Designing a minibinder for a DUF2789 protein

How do you grip a surface made mostly of polar and charged side chains, all of them comfortable in water? That is the problem at this site on a DUF2789 domain-containing protein from Pseudomonadota, where an acidic helical stretch leads into a tail bearing arginines. The structures and outcomes here are computed, so experiments might tell a different story.

Target sequence: MDTTPHSMETLFAQLGLPNDLPSIERFIATCGHLDNGLPLHEARFWTPAQAAFLRDAVTQDADWAETVDALNTRLHARPRTA

Starting minibinder, 74 residues: PSMKEVRKITDNIIKTLKKGSNTIVERAEMAGLSEDETADIENSLLELITAAFSTLRKFRKAVKRRLERLAAHQ

A model of the two together, with the target as the first chain:
Amino acid sequence: MDTTPHSMETLFAQLGLPNDLPSIERFIATCGHLDNGLPLHEARFWTPAQAAFLRDAVTQDADWAETVDALNTRLHARPRTA
Amino acid sequence: PSMKEVRKITDNIIKTLKKGSNTIVERAEMAGLSEDETADIENSLLELITAAFSTLRKFRKAVKRRLERLAAHQ
Repeated sequence: MDTTPHSMETLFAQLGLPNDLPSIERFIATCGHLDNGLPLHEARFWTPAQAAFLRDAVTQDADWAETVDALNTRLHARPRTA
Repeated sequence: PSMKEVRKITDNIIKTLKKGSNTIVERAEMAGLSEDETADIENSLLELITAAFSTLRKFRKAVKRRLERLAAHQ
């Protein structure tokens, strides 16, 4: 259904990754801090299928696009030192 | 306008925002802002760009619906 929420949890399930909140936070903590210019889908930790899904969701304005943008923000965010 | 042209215009807006964001961060560092102050600015700019993505997608979808309606009446 196009009315089904597209959440971070369902996005991780779509990617074939553990999608409970602690696992999502661990993934972001481990794989985050992407270089400023690196597109999300070009990060080396994605499988080719995952990368293609992420790229296509954004470029084709799919229902997932806003959730993928949110993941991009989380993975590009700069850490605080204090 | 074609959807290809609309996509190109909206992609260029995002590209310009990202360039401006990078310049702002560089200038904050040159001005001597702390790492935390610079990170806060950079994270706020990321959120702004994310909001721009959403708005520009809404615009592209609206134009697509309009063009499809016009084609259906020809």

Each design is made from, and compared with, the best design so far. Residues belong to the binder unless labelled as the target's.

Which better describes the D40T+N43D design: a stronger binder than the starting one, or a weaker one? Prediction: a weaker one. On the binder's second helix, D40 forms a salt bridge with target R80, while N43 rests against target A77 and R78 and hydrogen bonds to the latter's backbone. Aspartate lacks asparagine's hydrogen bond donor, which may matter, but the new complex is too uncertain to tell.

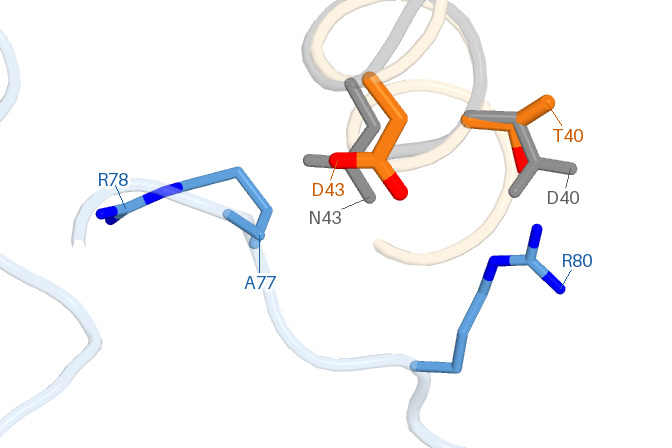
N43D and D40T overlaid on the earlier pose near target A77, R78 and R80, with old side chains gray, new ones orange and target residues blue. Only one of the repeated predictions is pictured each time, with dashes for its possible hydrogen bonds; the text counts only contacts that most of the models share.

Suppose D40E+L46V+T50N were present. Would this become a poorer binder? Prediction: yes, a poorer one. Midway along helix 2, L46 leans on target H76 and T50 hydrogen bonds to target T73. The shorter valine may fall short of its partner, though with no reliable pose, any of these edits could be responsible.

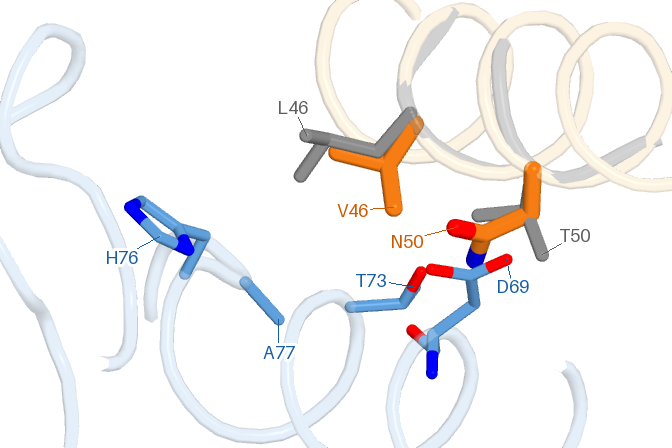
L46V and T50N overlaid on the earlier pose, with target D69, T73, H76 and A77.

Does R7K+V25T+D36S compromise binding? Prediction: yes, it does. R7, on helix 1, pairs with target D61 and hydrogen bonds to the backbone of target T59. D36 bonds to target T81 and A82, while V25 has no regular partner. Lysine keeps the charge but may not bridge partners as arginine's broad tip does. The new contacts are uncertain, and the starting design stays.

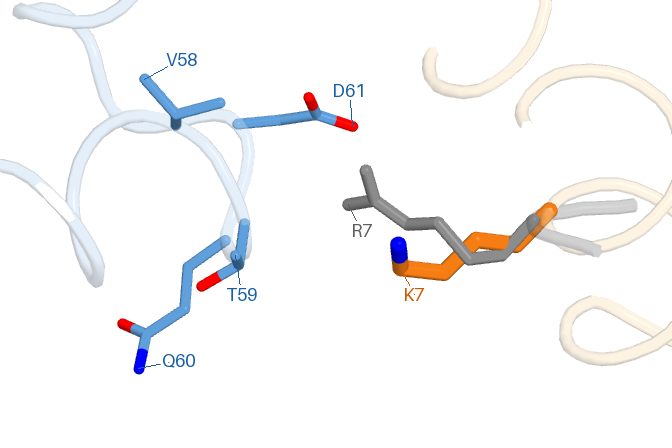
R7K overlaid on the earlier pose, beside target T59 and D61.

Does binding get worse or better with R7D+R57L? Prediction: much worse, most likely. R57, on helix 2, lies against target A65 and forms salt bridges with target D61 and D69. No dependable pose emerges, but replacing one arginine with an acid and another with a hydrocarbon plausibly spoils the match to this acidic patch.

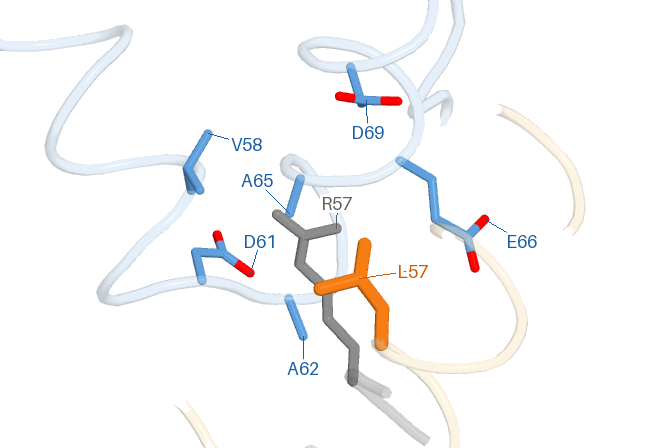
R57L among target D61, A65, E66 and D69.

Is T16I+D36N+T38V a stronger or a weaker binder than the best design so far? Prediction: a stronger one. Binder N36, on helix 2, keeps hydrogen bonding to target T81, gives up target A82 and now nestles against target R80. A neutral amide may suit this tail. Positions 16 and 38 make no lasting target contact before or after, yet could help through the fold. All three edits carry forward.

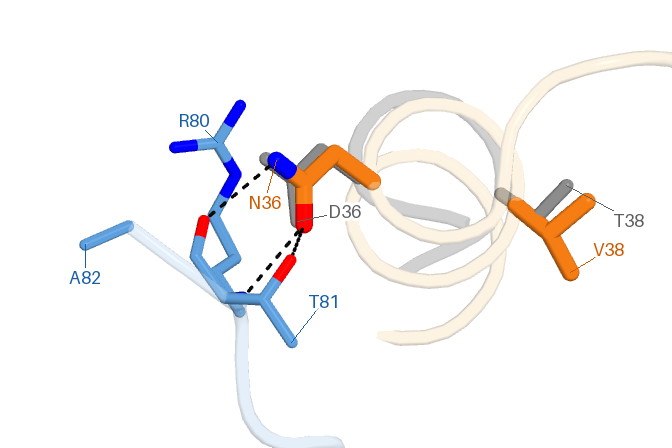
D36N and T38V with target R80, T81 and A82.

Suppose we add S21A+R27L+E29K. Is the binder any poorer? Prediction: no, about as good as before. These helix 1 positions have no consistent contact with the target in either form, which fits the lack of change. The edits are not kept.

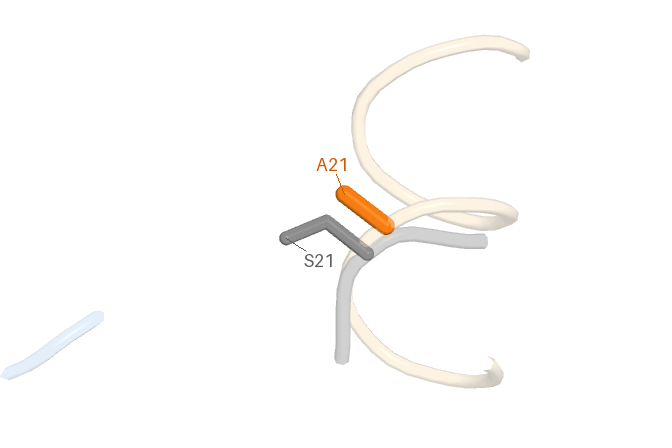
S21A, with no target residue close enough to draw.

Does M3E+F53R+T55I compromise binding? Prediction: it doesn't; it strengthens it greatly. On helix 2, F53 sets an aromatic ring against the acidic target D69. R53 only grazes target D69 and N72, but its positive charge probably suits the neighborhood, and R57 gains a salt bridge with target E66. Positions 3 and 55 hold no stable contact either way, although their share cannot be separated out. This becomes the best design so far.

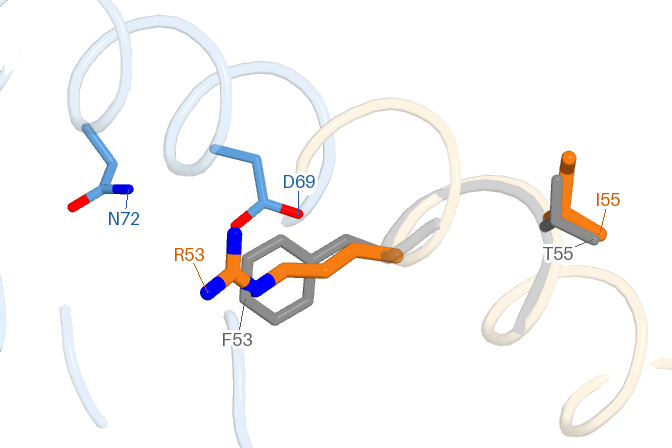
F53R and T55I with target D69 and N72.

Is binding worse or better with A39Q+S54R+R57E? Prediction: far worse, most likely. A39 only skims the target's tail, but S54 hydrogen bonds to target E66, and R57 pairs with target D61, E66 and D69. A glutamate among those acids would probably be repelled, though this design cannot be placed reliably enough to check.

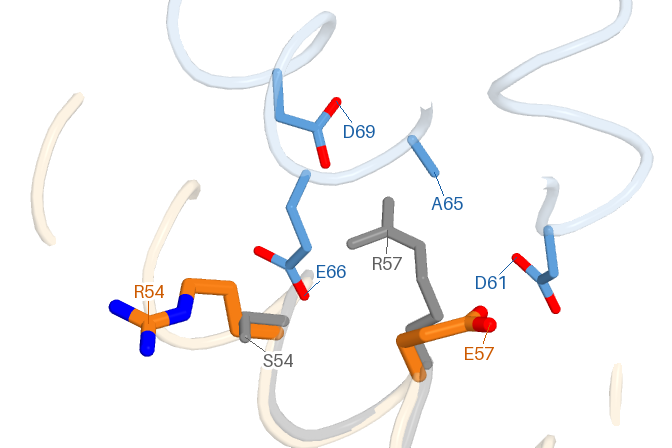
R57E and S54R overlaid on the earlier pose, with target D61, A65, E66 and D69.

Which describes N22D+E29K, a stronger binder or a weaker one? Prediction: a stronger binder. On helix 1, D22 hydrogen bonds to target N36 just as N22 does, and a charged acceptor may make that bond firmer. K29, like E29, has no steady partner on the target. The contacts alone don't explain the gain, and both edits carry forward.

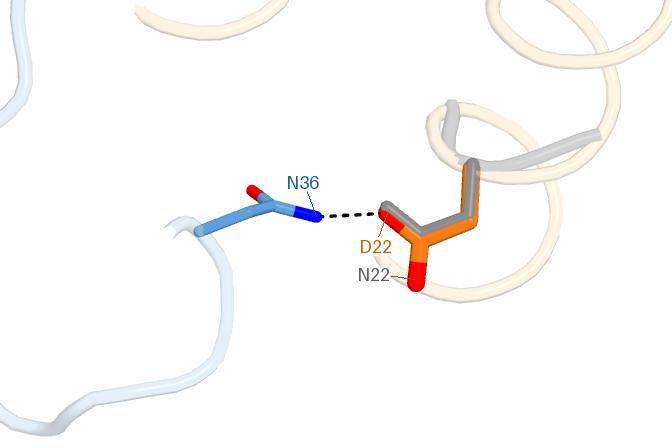
N22D beside target N36.

Suppose the binder carried N36E+R53K. Would it bind more poorly? Prediction: yes, more poorly. E36 merely brushes target T81, losing the backbone hydrogen bond, and neither it nor D40 now packs against target R80. K53 stays in light contact with target D69, much like R53. A looser hold on the tail is a likely cause, though the lysine may contribute.

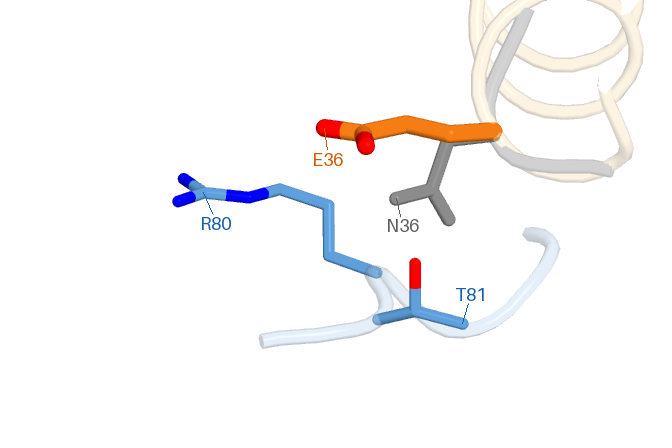
Binder edit N36E with target R80 and T81.

Does D40Y+E47L compromise binding? Prediction: no, binding is about the same. Y40 gives up the salt bridge with target R80, and binder N36 stops resting on that arginine too. Position 47 grazes target T73 either way. The salt bridge may be worth little, as is common for those exposed to water, unless the leucine compensates. Neither edit is kept.

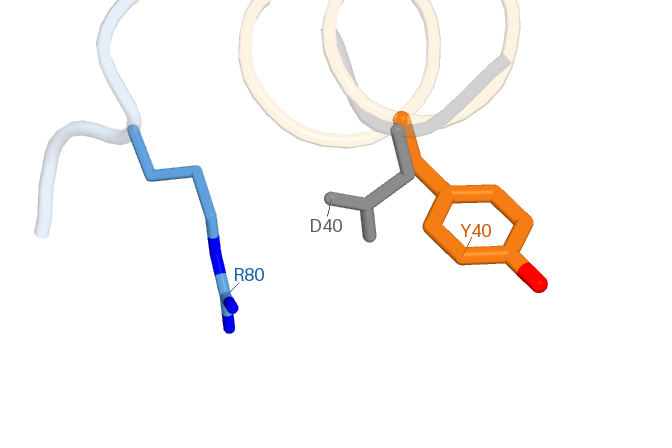
D40Y with target R80.

Does binding get worse or better with N36S+A39E+D40N? Prediction: worse, most likely. E39 settles against target R78, but S36 and N40 both let go of the tail. Since the previous design tolerates losing D40, suspicion leans toward the short serine, without being conclusive.

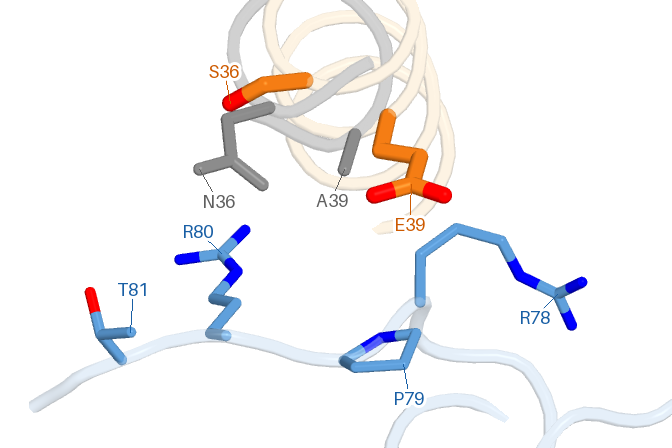
A39E and N36S with target R78, P79, R80 and T81.

Is N36D+N43W stronger or weaker than the best design so far? Prediction: much weaker. Position 36 returns to its starting aspartate, while tryptophan replaces the small amide that bonds to the backbone of target R78. Such a large ring may not fit there, but there is no trustworthy pose to confirm a clash.

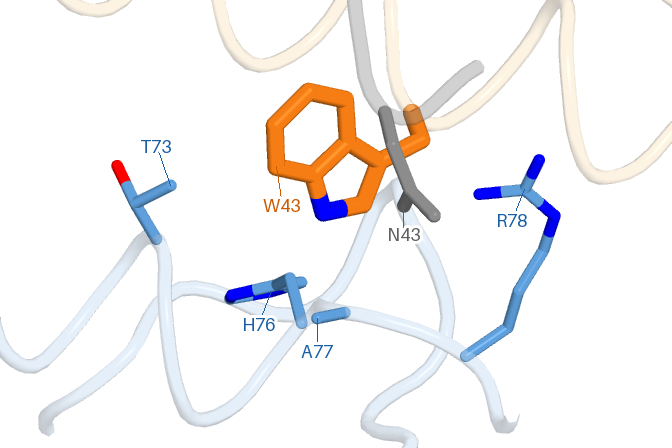
N43W near target T73, H76, A77 and R78.

Suppose A39L+E42K+R60G were present. Would the binder be poorer? Prediction: yes, far poorer. On helix 2, E42 lies against target R78 and R60 pairs with target D61. Lysine would bring like charges together, glycine removes a salt bridge and tends to loosen helices, and leucine adds bulk by the tail. Any could matter, as the new arrangement is unresolved.

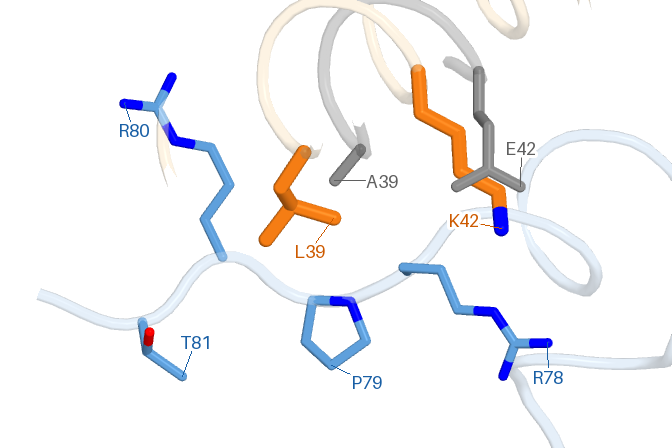
A39L and E42K with target R78, P79, R80 and T81.

Does R7Y+E42D+R57K compromise binding? Prediction: yes, severely. Tyrosine removes the charge that R7 offers target D61, and aspartate shortens the side chain beside target R78. K57 remains positive but may be unable to span the target's acids as arginine does. Without a convincing pose, these remain inferences.

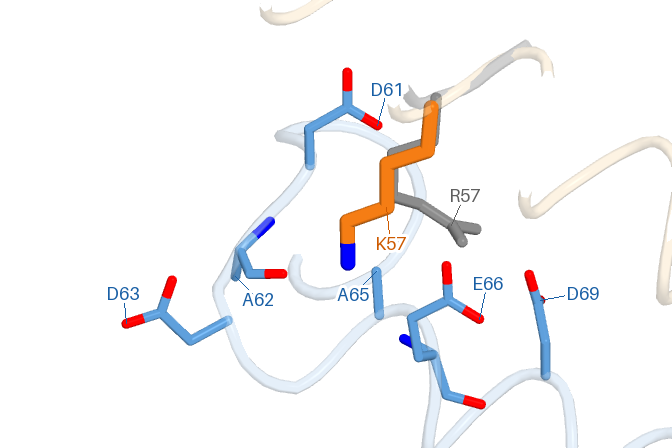
R57K overlaid on the earlier pose, among target D61, A65, E66 and D69.

Is binding worse or better with D22S+L46F? Prediction: worse, most likely. S22 loses the hydrogen bond to target N36, which E42 picks up. F46 keeps leucine's contacts with target T73 and H76 and also reaches target N72. Wider contact need not mean a better fit, and either edit could carry the cost.

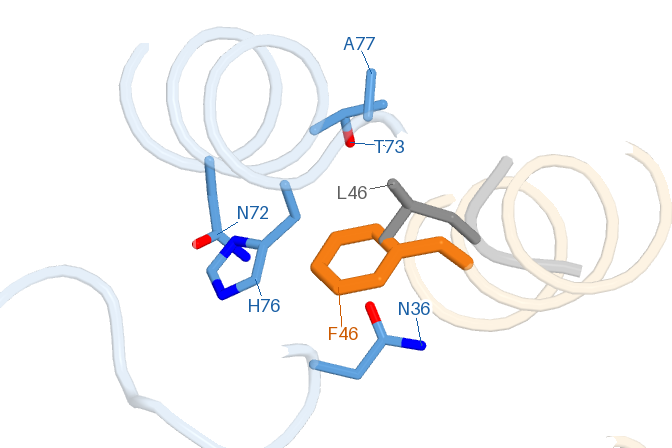
L46F with target N36, N72, T73, H76 and A77.

Which better describes R7S+S54H+R57W, stronger or weaker? Prediction: far weaker. The binder adopts a different pose. S7 loses hold of target T59 and D61, H54 bonds to target D56 in place of E66, and W57 lies among target F53, D56, A57 and W64 while hydrogen bonding to target D61. The aromatic packing apparently cannot replace the arginines' salt bridges.

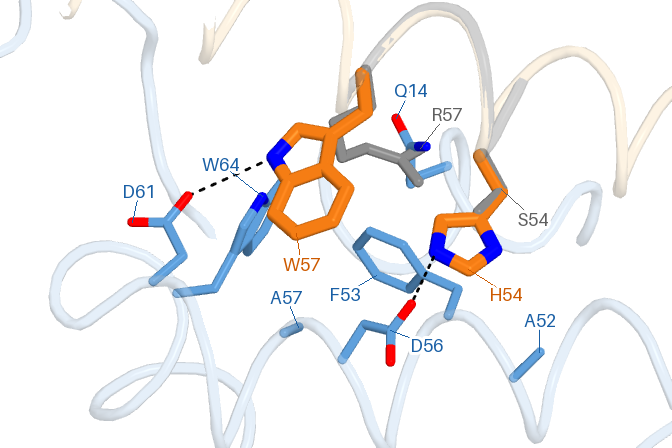
R57W and S54H with target F53, D56, D61 and W64, the old binder overlaid on this design's pose.

Suppose we make N43M+R60K+K61R. Is this a poorer binder? Prediction: yes, a much poorer one. Methionine cannot reproduce N43's hydrogen bond to the backbone of target R78. The other edits preserve charge near target D61, so the lost amide is a reasonable suspect, though it is not tested alone and the new contacts are unclear.

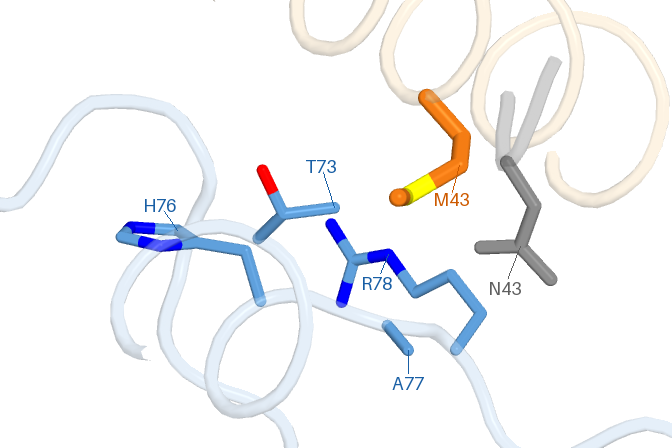
N43M near target T73, H76, A77 and R78.

Does L46Y+S54T+R57K compromise binding? Prediction: yes, badly. Tyrosine adds bulk where leucine meets target T73 and H76, threonine adds a branch where serine bonds to target E66, and lysine again replaces the arginine among the acids. No clear pose emerges, but the result fits a preference for arginine's shape as well as its charge.

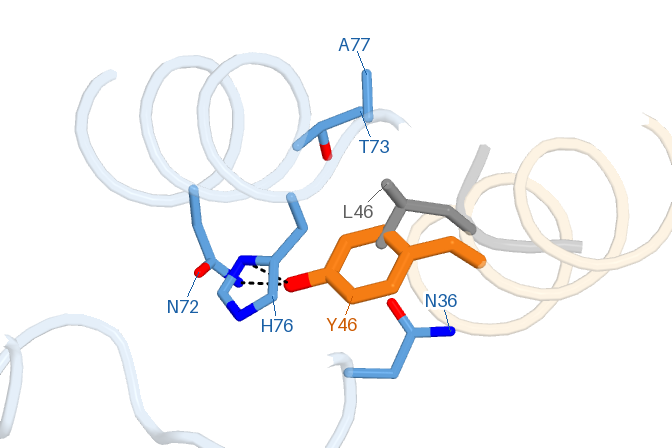
L46Y with target N36, N72, T73, H76 and A77.

The best design overall combines T16I+D36N+T38V, M3E+F53R+T55I and N22D+E29K. It is predicted to bind far better than the start, with a confidently modelled interface.

Final sequence: PSEKEVRKITDNIIKILKKGSDTIVERAKMAGLSENEVADIENSLLELITAARSILRKFRKAVKRRLERLAAHQ

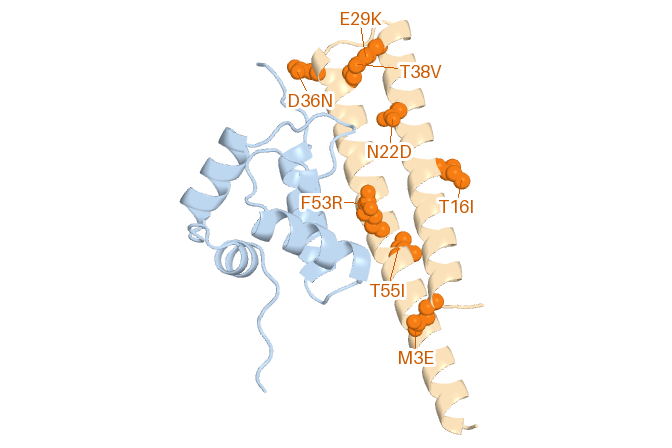
The final complex, with the target pale blue, the binder pale orange and side chains that differ from the start as orange spheres.

So what does this target want? The predictions favor arginines facing its acidic patch: R7 at target T59 and D61, R57 among target D61, E66 and D69, and R60 at target D61, with R53 nearby as a possible help. Between patch and tail, they favor small hydrogen bonding side chains, S54 for target E66 and T50 for target T73, and a leucine at 46 against target T73 and H76. D22 supplies an acceptor for target N36.

Along the tail, the predictions favor asparagines at binder positions 36 and 43, bonding to the backbone of target T81 and R78, with E42 alongside target R78. The D40 salt bridge looks more negotiable. Because the edits come in groups, each preference is an inference, but the predictions argue against replacing R7 or R57, even with lysine, putting acids opposite the acidic patch, trading away the asparagines at the tail, or resizing L46.